Interviewer: What is the target?

Designer: Protein uL23 of the large ribosomal subunit, from Nitrososphaeria. The sequence may cover just one domain.

Interviewer: Here is the target: MSKETTTKAAASAAEPKKEAPKKEANATAAPTISMTAEEATSLIIAPYVTEKTFNQIEKENKLAFIVAEKASKKEIIEAIQILYEAEATEVNTTRTIRGKKAFVRFKAPEGARDLATKLGLV

And the starting nanobody: QVQLVESGGGPVEAGGSLRLSCAASGRTPGIATMAWFRQAPGKEREFLSVLRWHDGDASIADSVKGRFTMSRDPAKITVYLQMNGLKPEDTAVYYCAAVSFVLEDGVSDPSLYKDWGQGTQVTVSS

Predicted structure:
């Protein structure tokens, strides 16, 4: 399942586009070149929804996810770009007994709401 | 599109047990929360239990706590509802529901679940 095939906005892996290997920029900050869709899918486990996170979509332009324990903020930003073609400006993570949560703020003004709609959250 | 198929219902005598199954197919990587509901004739759907797939955590509604348990088979993308000590008032159609995100609160609200099975009838005779 490359993209998603659920009713709507199946949050499945997106197919990565890989160009020729690049220098420096691809080493860390060039996620479209160094991370595959399969790797990105392993980092972003599922959207996480509570009343609080639902309100954050509108109030803070943020979406929350359960992510892999080992996922760094940089890797989460890269994975979001690869999977959803969305640019994140800020990621905050917290570890809880139910797993690692990532709160992702988007660059586009309604980015969180647009993605939430694609994922079937709203 | 996720498809959910319930099975395991049928007639049972009061005090008996049944195990319901709900198998998911289609785009199963998009399933993060699964739940059981039931609906008796003329009544609204009643929440019974919920399971979060990523960690296997499950909760049971107080009305059936101690008699019903929810579990999963990770190898098959299947959840189960074990029902013990069945009573005539447990007679209902039992539904499996799923959604692609992890629900922490509001789990008893049927409108939050995007995919539903067709249901399986459980009939408990006295």
């Amino acid at each position: 399942m490359s993209k998603e095939t659920t009713t709507k906005a199946a949050a499945s892996a997106a197919e990565p586009k890989k160009e020729a290997p690049k220098k420096e920029a691809n080493a860390t900050a060039a996620p479209t070149i160094s991370m595959t869709a399969e790797e990105a899918t392993s980092l972003i486990i599922a959207p996480y929804v509570t009343e609080k996170t639902f309100n954050q979509i509108e109030k803070e332009n943020k979406l929350a996810f359960i992510v892999a324990e080992k996922a760094s903020k940089k890797e989460i930003i890269e994975a979001i770009q690869i999977l959803y073609e969305a640019e994140a400006t800020e990621v905050n993570t917290t570890r809880t007994i139910r797993g690692k949560k990532a709160f992702v703020r988007f660059k586009a003004p309604e980015g969180a709401r647009d993605l939430a709609t694609k994922l079937g959250l709203v | 599109q996720v498809q959910l198929v319930e099975s395991g219902g049928g007639p049972v005598e009061a005090g008996g047990s049944l195990r319901l199954s709900c198998a998911a197919s289609g785009r199963t990587p998009g399933i993060a929360t699964m739940a059981w509901f039931r609906q008796a004739p003329g009544k609204e759907r009643e929440f019974l239990s919920v399971l979060r797939w990523h960690d296997g955590d499950a909760s049971i509604a107080d009305s059936v706590k101690g008699r019903f348990t929810m579990s999963r088979d990770p190898a098959k993308i299947t959840v189960y509802l074990q029902m013990n000590g069945l009573k005539p008032e447990d007679t209902a159609v039992y539904y499996c529901a799923a959604v692609s995100f992890v629900l922490e609160d509001g789990v008893s609200d049927p409108s939050l679940y995007k995919d539903w099975g067709q249901g399986t009838q459980v009939t408990v005779s006295s």

Where do they meet?

Designer: The site includes the target's strand residues Ile45 to Tyr48 and Ile66, loop residues Val49, Thr50, Ile97, Arg98, Gly120 and Leu121, and helical Glu51 and Leu119. Numbering is sequential along each chain, without an antibody scheme. All structures and binding effects here come from evaluating computer models, and none is measured.

Interviewer: What happens with F101P and D115A?

Designer: In the binder's CDR3, Phe101 rests against the target's Pro47, Val49 and Leu121, while Asp115 has no steady contact. Predicted affinity falls, and no reliable pose emerges. Proline may lose hydrophobic contact or distort the loop, though the mutations aren't separated.

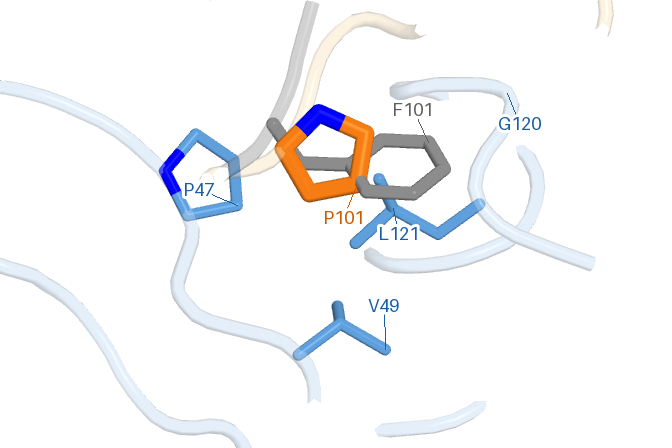
F101P beside the target's Pro47, Val49 and Leu121, with the old side chain gray, the new one orange and target residues blue. Dashes in these pictures mark polar contacts in a single prediction; the discussion ignores those that don't recur across predictions.

Interviewer: And V102I with E104D?

Designer: The binder's Val102 touches the target's Tyr48 and Ile66 and forms backbone hydrogen bonds with Pro47 and Val49. The binder's Glu104 lies against Tyr48, Thr50 and Arg98, bonds to Val49's backbone and salt-bridges Arg98. The pair is predicted to improve binding and becomes the running best. Ile102 additionally reaches Ala46, while Asp104 trades Thr50 for a hydrogen bond to Tyr48. The backbone bonds and bridge survive, so either adjustment could be refining the fit.

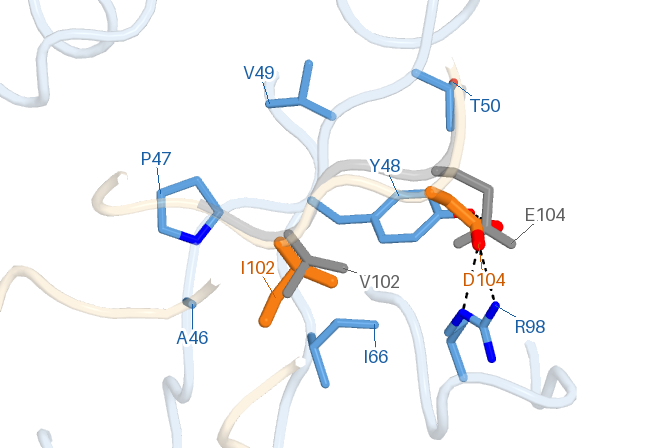
V102I and E104D with the target's Ala46, Tyr48, Ile66 and Arg98.

Interviewer: What about S100L and D105R?

Designer: The binder's Ser100 grazes the target's Ala46 and Pro47. Its Asp105 sits against Thr50 and hydrogen-bonds to Glu51's backbone. The result is a large predicted loss, with no dependable pose. Arginine probably can't replace aspartate as an acceptor for that bond, though leucine could contribute too.

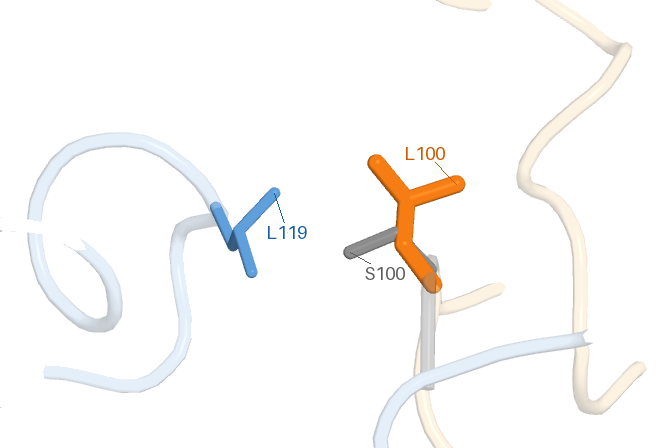
S100L near the target's Leu119, laid onto the earlier design's pose.

Interviewer: How do D57K and D105E fare?

Designer: Asp57, in the binder's CDR2, salt-bridges the target's Arg98, and Asp105 holds Thr50 and Glu51. Predicted affinity falls sharply, and the placement is uncertain. Lysine would turn attraction into repulsion, and glutamate may be too long for the backbone bond.

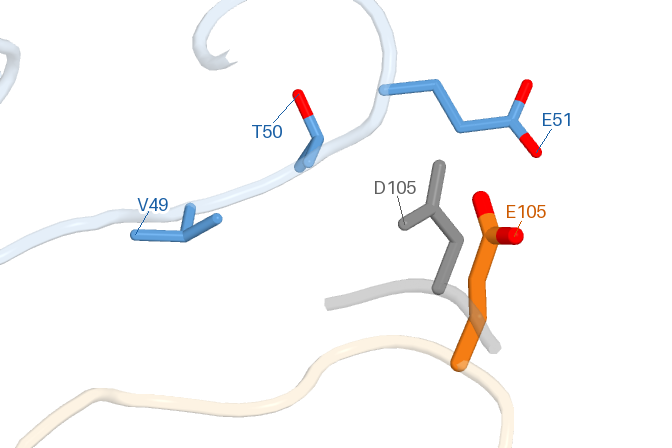
D105E beside the target's Val49, Thr50 and Glu51.

Interviewer: Suppose the binder takes D55Y and F101Y?

Designer: Its Asp55 only brushes the target's Ile97 and Arg98, while Phe101 covers Pro47, Val49 and Leu121. This variant is expected to be a much weaker binder. It has no trustworthy pose to inspect, but removing an acid near Arg98 is one possible cause.

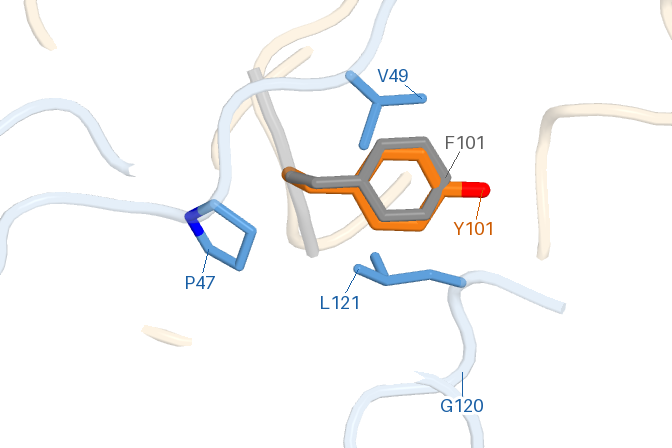
F101Y with the target's Pro47, Val49 and Leu121.

Interviewer: What of F101W with D105R?

Designer: These replace the binder's ring on the target's Pro47, Val49 and Leu121, and its acid at Thr50 and Glu51. They are predicted to be severely damaging, and the model finds no convincing arrangement. Since D105R recurs here, tryptophan can't be judged separately.

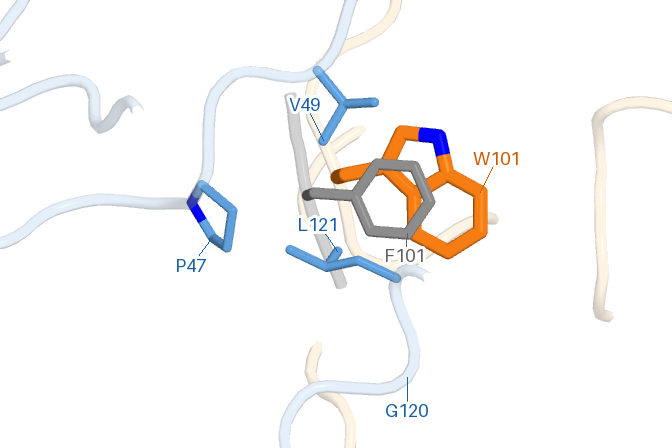
F101W against the target's Pro47, Val49 and Leu121.

Interviewer: And F101V with K114S?

Designer: The binder's Phe101 occupies that same hydrophobic patch, and its Lys114 lightly touches the target's Gly120. Predicted affinity drops steeply, leaving no clear pose. Valine may be too small to span the patch, although losing lysine could also matter.

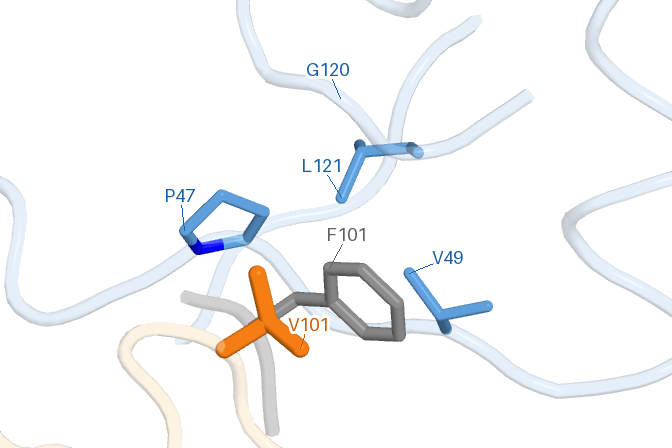
F101V near the target's Pro47, Val49, Gly120 and Leu121.

Interviewer: What do I102F and D104E do?

Designer: The binder's Ile102 nestles against the target's Ala46, Tyr48 and Ile66, and its Asp104 engages Tyr48, Val49 and Arg98. Together the mutations are predicted to impair binding greatly, with no credible pose. The starting design accommodates Glu104, so I suspect the ring at 102, which could crowd the backbone pairing.

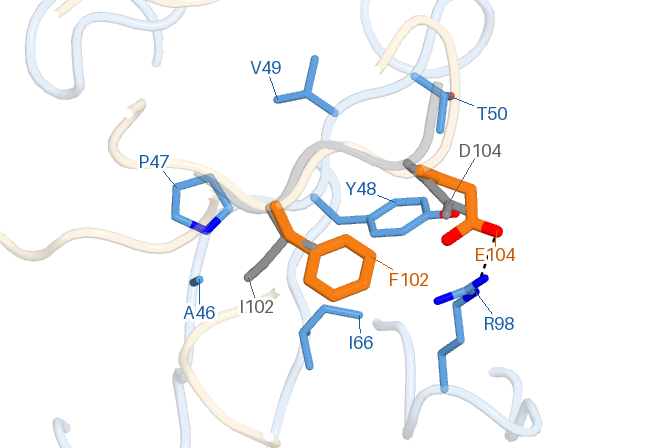
I102F and D104E with the target's Ala46, Tyr48, Ile66 and Arg98.

Interviewer: How about R52W alone?

Designer: Arg52, in the binder's CDR2, presses against the target's Arg98, putting two positive charges together. The mutation brings a large predicted gain and joins the running best. Trp52 still contacts Arg98, and the binder's Asp55 gains a salt bridge to it, although His54 leaves the target's Ile66 and Asp104 no longer packs against Arg98. Relief of repulsion is a likely reason, and an aromatic face also suits arginine's flat, charged end.

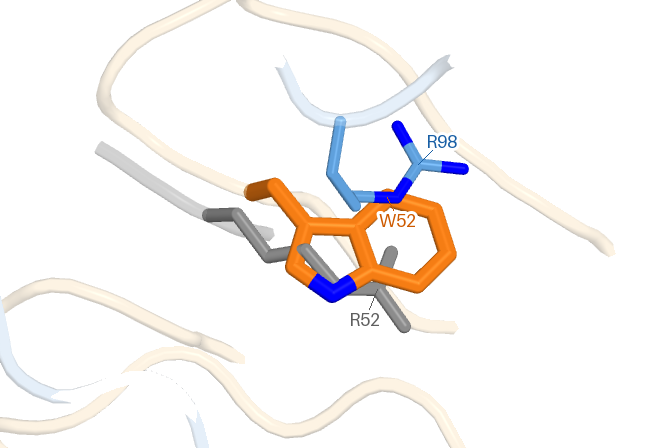
R52W beside the target's Arg98.

Interviewer: And S100L by itself?

Designer: The binder's Ser100 now skims the target's Ala46, Pro47 and Leu119. Leucine is predicted to be tolerated, with essentially no change, so the running best keeps serine. Leu100 barely reaches Pro47. Elsewhere, the binder's Ile102 gains contact with Arg98 and its Leu103 loses Val49. This points toward D105R as the problem in their earlier pairing.

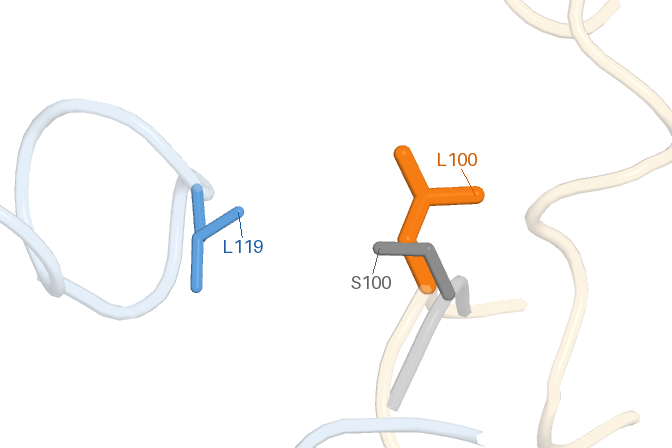
S100L near the target's Leu119.

Interviewer: What about W52Y with D105R?

Designer: The binder's Trp52 lies on the target's Arg98. Its Asp105 contacts Thr50 and Glu51's backbone, despite sharing Glu51's charge. Predicted affinity falls a long way. Tyr52 stays on Arg98, but Arg105 finds no lasting partner. The binder's His54 and Asp55 lose their hold on Arg98 and Leu103 leaves Val49, while Ile102 gains Arg98. The backbone bond may matter more than matching Glu51's charge, though tyrosine may share the blame.

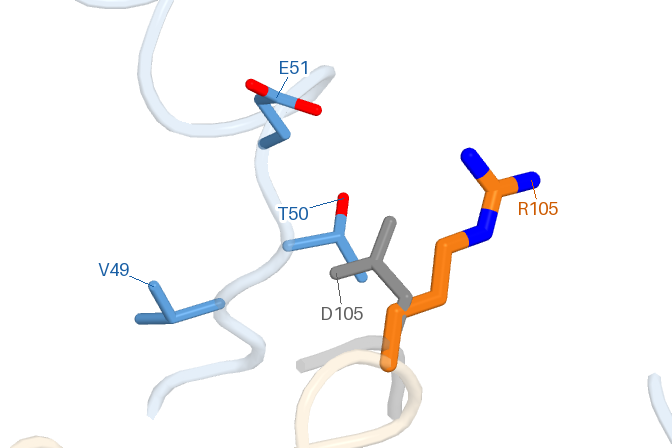
D105R beside the target's Val49, Thr50 and Glu51.

Interviewer: How does I102F fare with D105S?

Designer: The binder's Ile102 fits against the target's Ala46, Tyr48 and Ile66, with Asp105 still at Thr50 and Glu51. A far weaker binder is expected, and its position is unresolved. Phenylalanine may again be too bulky, or serine may be a poor substitute for the carboxylate.

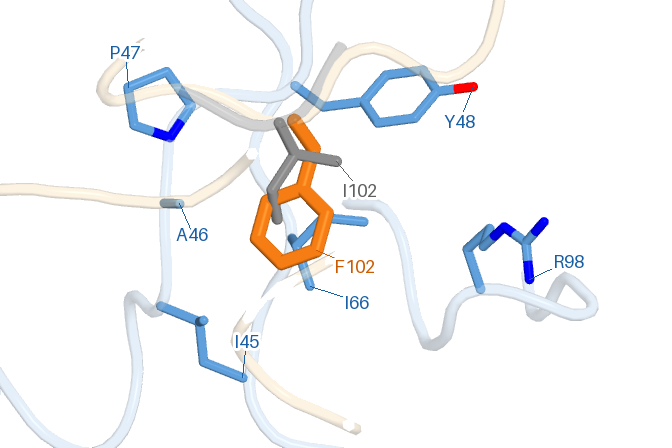
I102F among the target's Ala46, Tyr48 and Ile66.

Interviewer: What happens with A32N?

Designer: Ala32, in the binder's CDR1, makes only glancing contact with the target's Ala46. The mutation is predicted to impair binding, so alanine stays. Asn32 touches Ala46 just as lightly, and the binder's Asp105 is no longer close to Glu51's charge. Those contacts don't explain the loss.

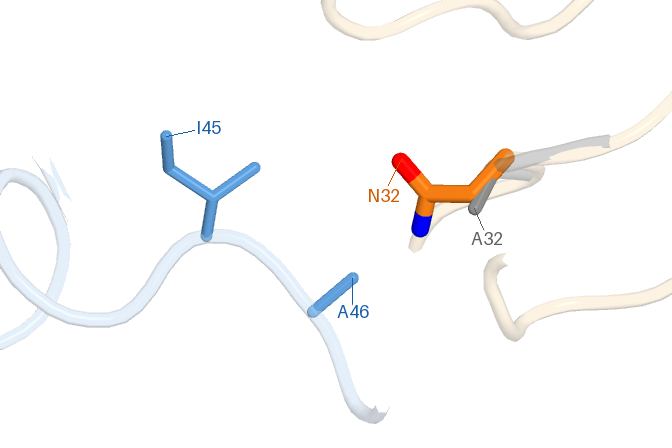
A32N near the target's Ile45 and Ala46.

Interviewer: And V99L with F101Y?

Designer: The binder's Val99 has no consistent target contact, while its Phe101 meets the target's Pro47, Val49, Gly120 and Leu121. The combination is predicted to be advantageous, and both mutations enter the running best. Tyr101 keeps those partners except Gly120, and Leu99 still makes no steady contact, so the source of the gain is unclear. Tyrosine can evidently fit here, which casts suspicion on D55Y in the earlier pair.

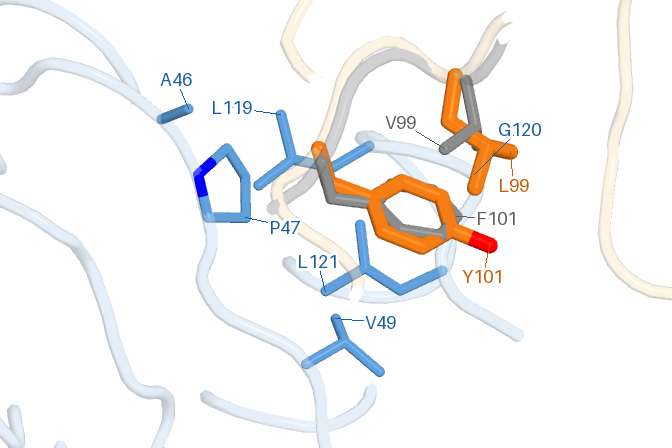
F101Y and V99L with the target's Pro47, Val49, Gly120 and Leu121.

Interviewer: What about Y101R and D104E?

Designer: The binder's Tyr101 covers the target's Pro47, Val49 and Leu121, and its Asp104 bonds to Tyr48, Val49 and Arg98. There is a heavy predicted loss, and no pose can be trusted. A charged side chain probably suits that hydrophobic patch poorly, and glutamate may forfeit the hydrogen bond to Tyr48.

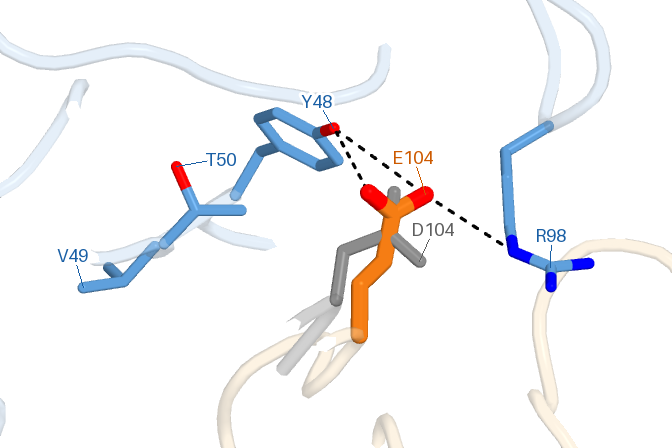
D104E with the target's Tyr48, Val49, Thr50 and Arg98.

Interviewer: Which design is best overall?

Designer: The one carrying R52W, V99L, F101Y, V102I and E104D. Its modelled interface is confident, and it is expected to be a much stronger binder than the start.

Its sequence is: QVQLVESGGGPVEAGGSLRLSCAASGRTPGIATMAWFRQAPGKEREFLSVLWWHDGDASIADSVKGRFTMSRDPAKITVYLQMNGLKPEDTAVYYCAALSYILDDGVSDPSLYKDWGQGTQVTVSS

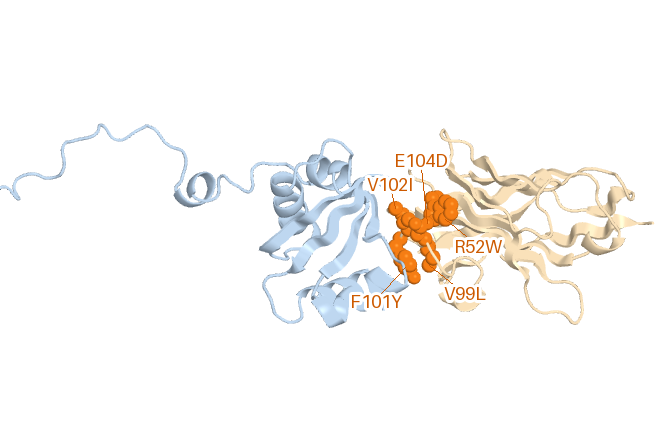
The final complex, with the target pale blue, the binder pale orange and side chains that differ from the start as orange spheres.

Interviewer: So what does this target want?

Designer: The predictions favor a CDR3 whose backbone, at binder positions 102 and 104, pairs with the target's Pro47 and Val49. They favor phenylalanine or tyrosine at 101 over the hydrophobic patch, a branched aliphatic such as isoleucine at 102, and aspartate at 104 and 105 for Tyr48 and Glu51's backbone. Around the target's Arg98, they favor the binder's Trp52 and His54, with acids at 55, 57 and 104.

They disfavor positive charge near Arg98 and asparagine at binder position 32. On the less certain evidence of paired mutations, they also disfavor a ring at 102, proline, valine or arginine at 101, and replacing Asp105.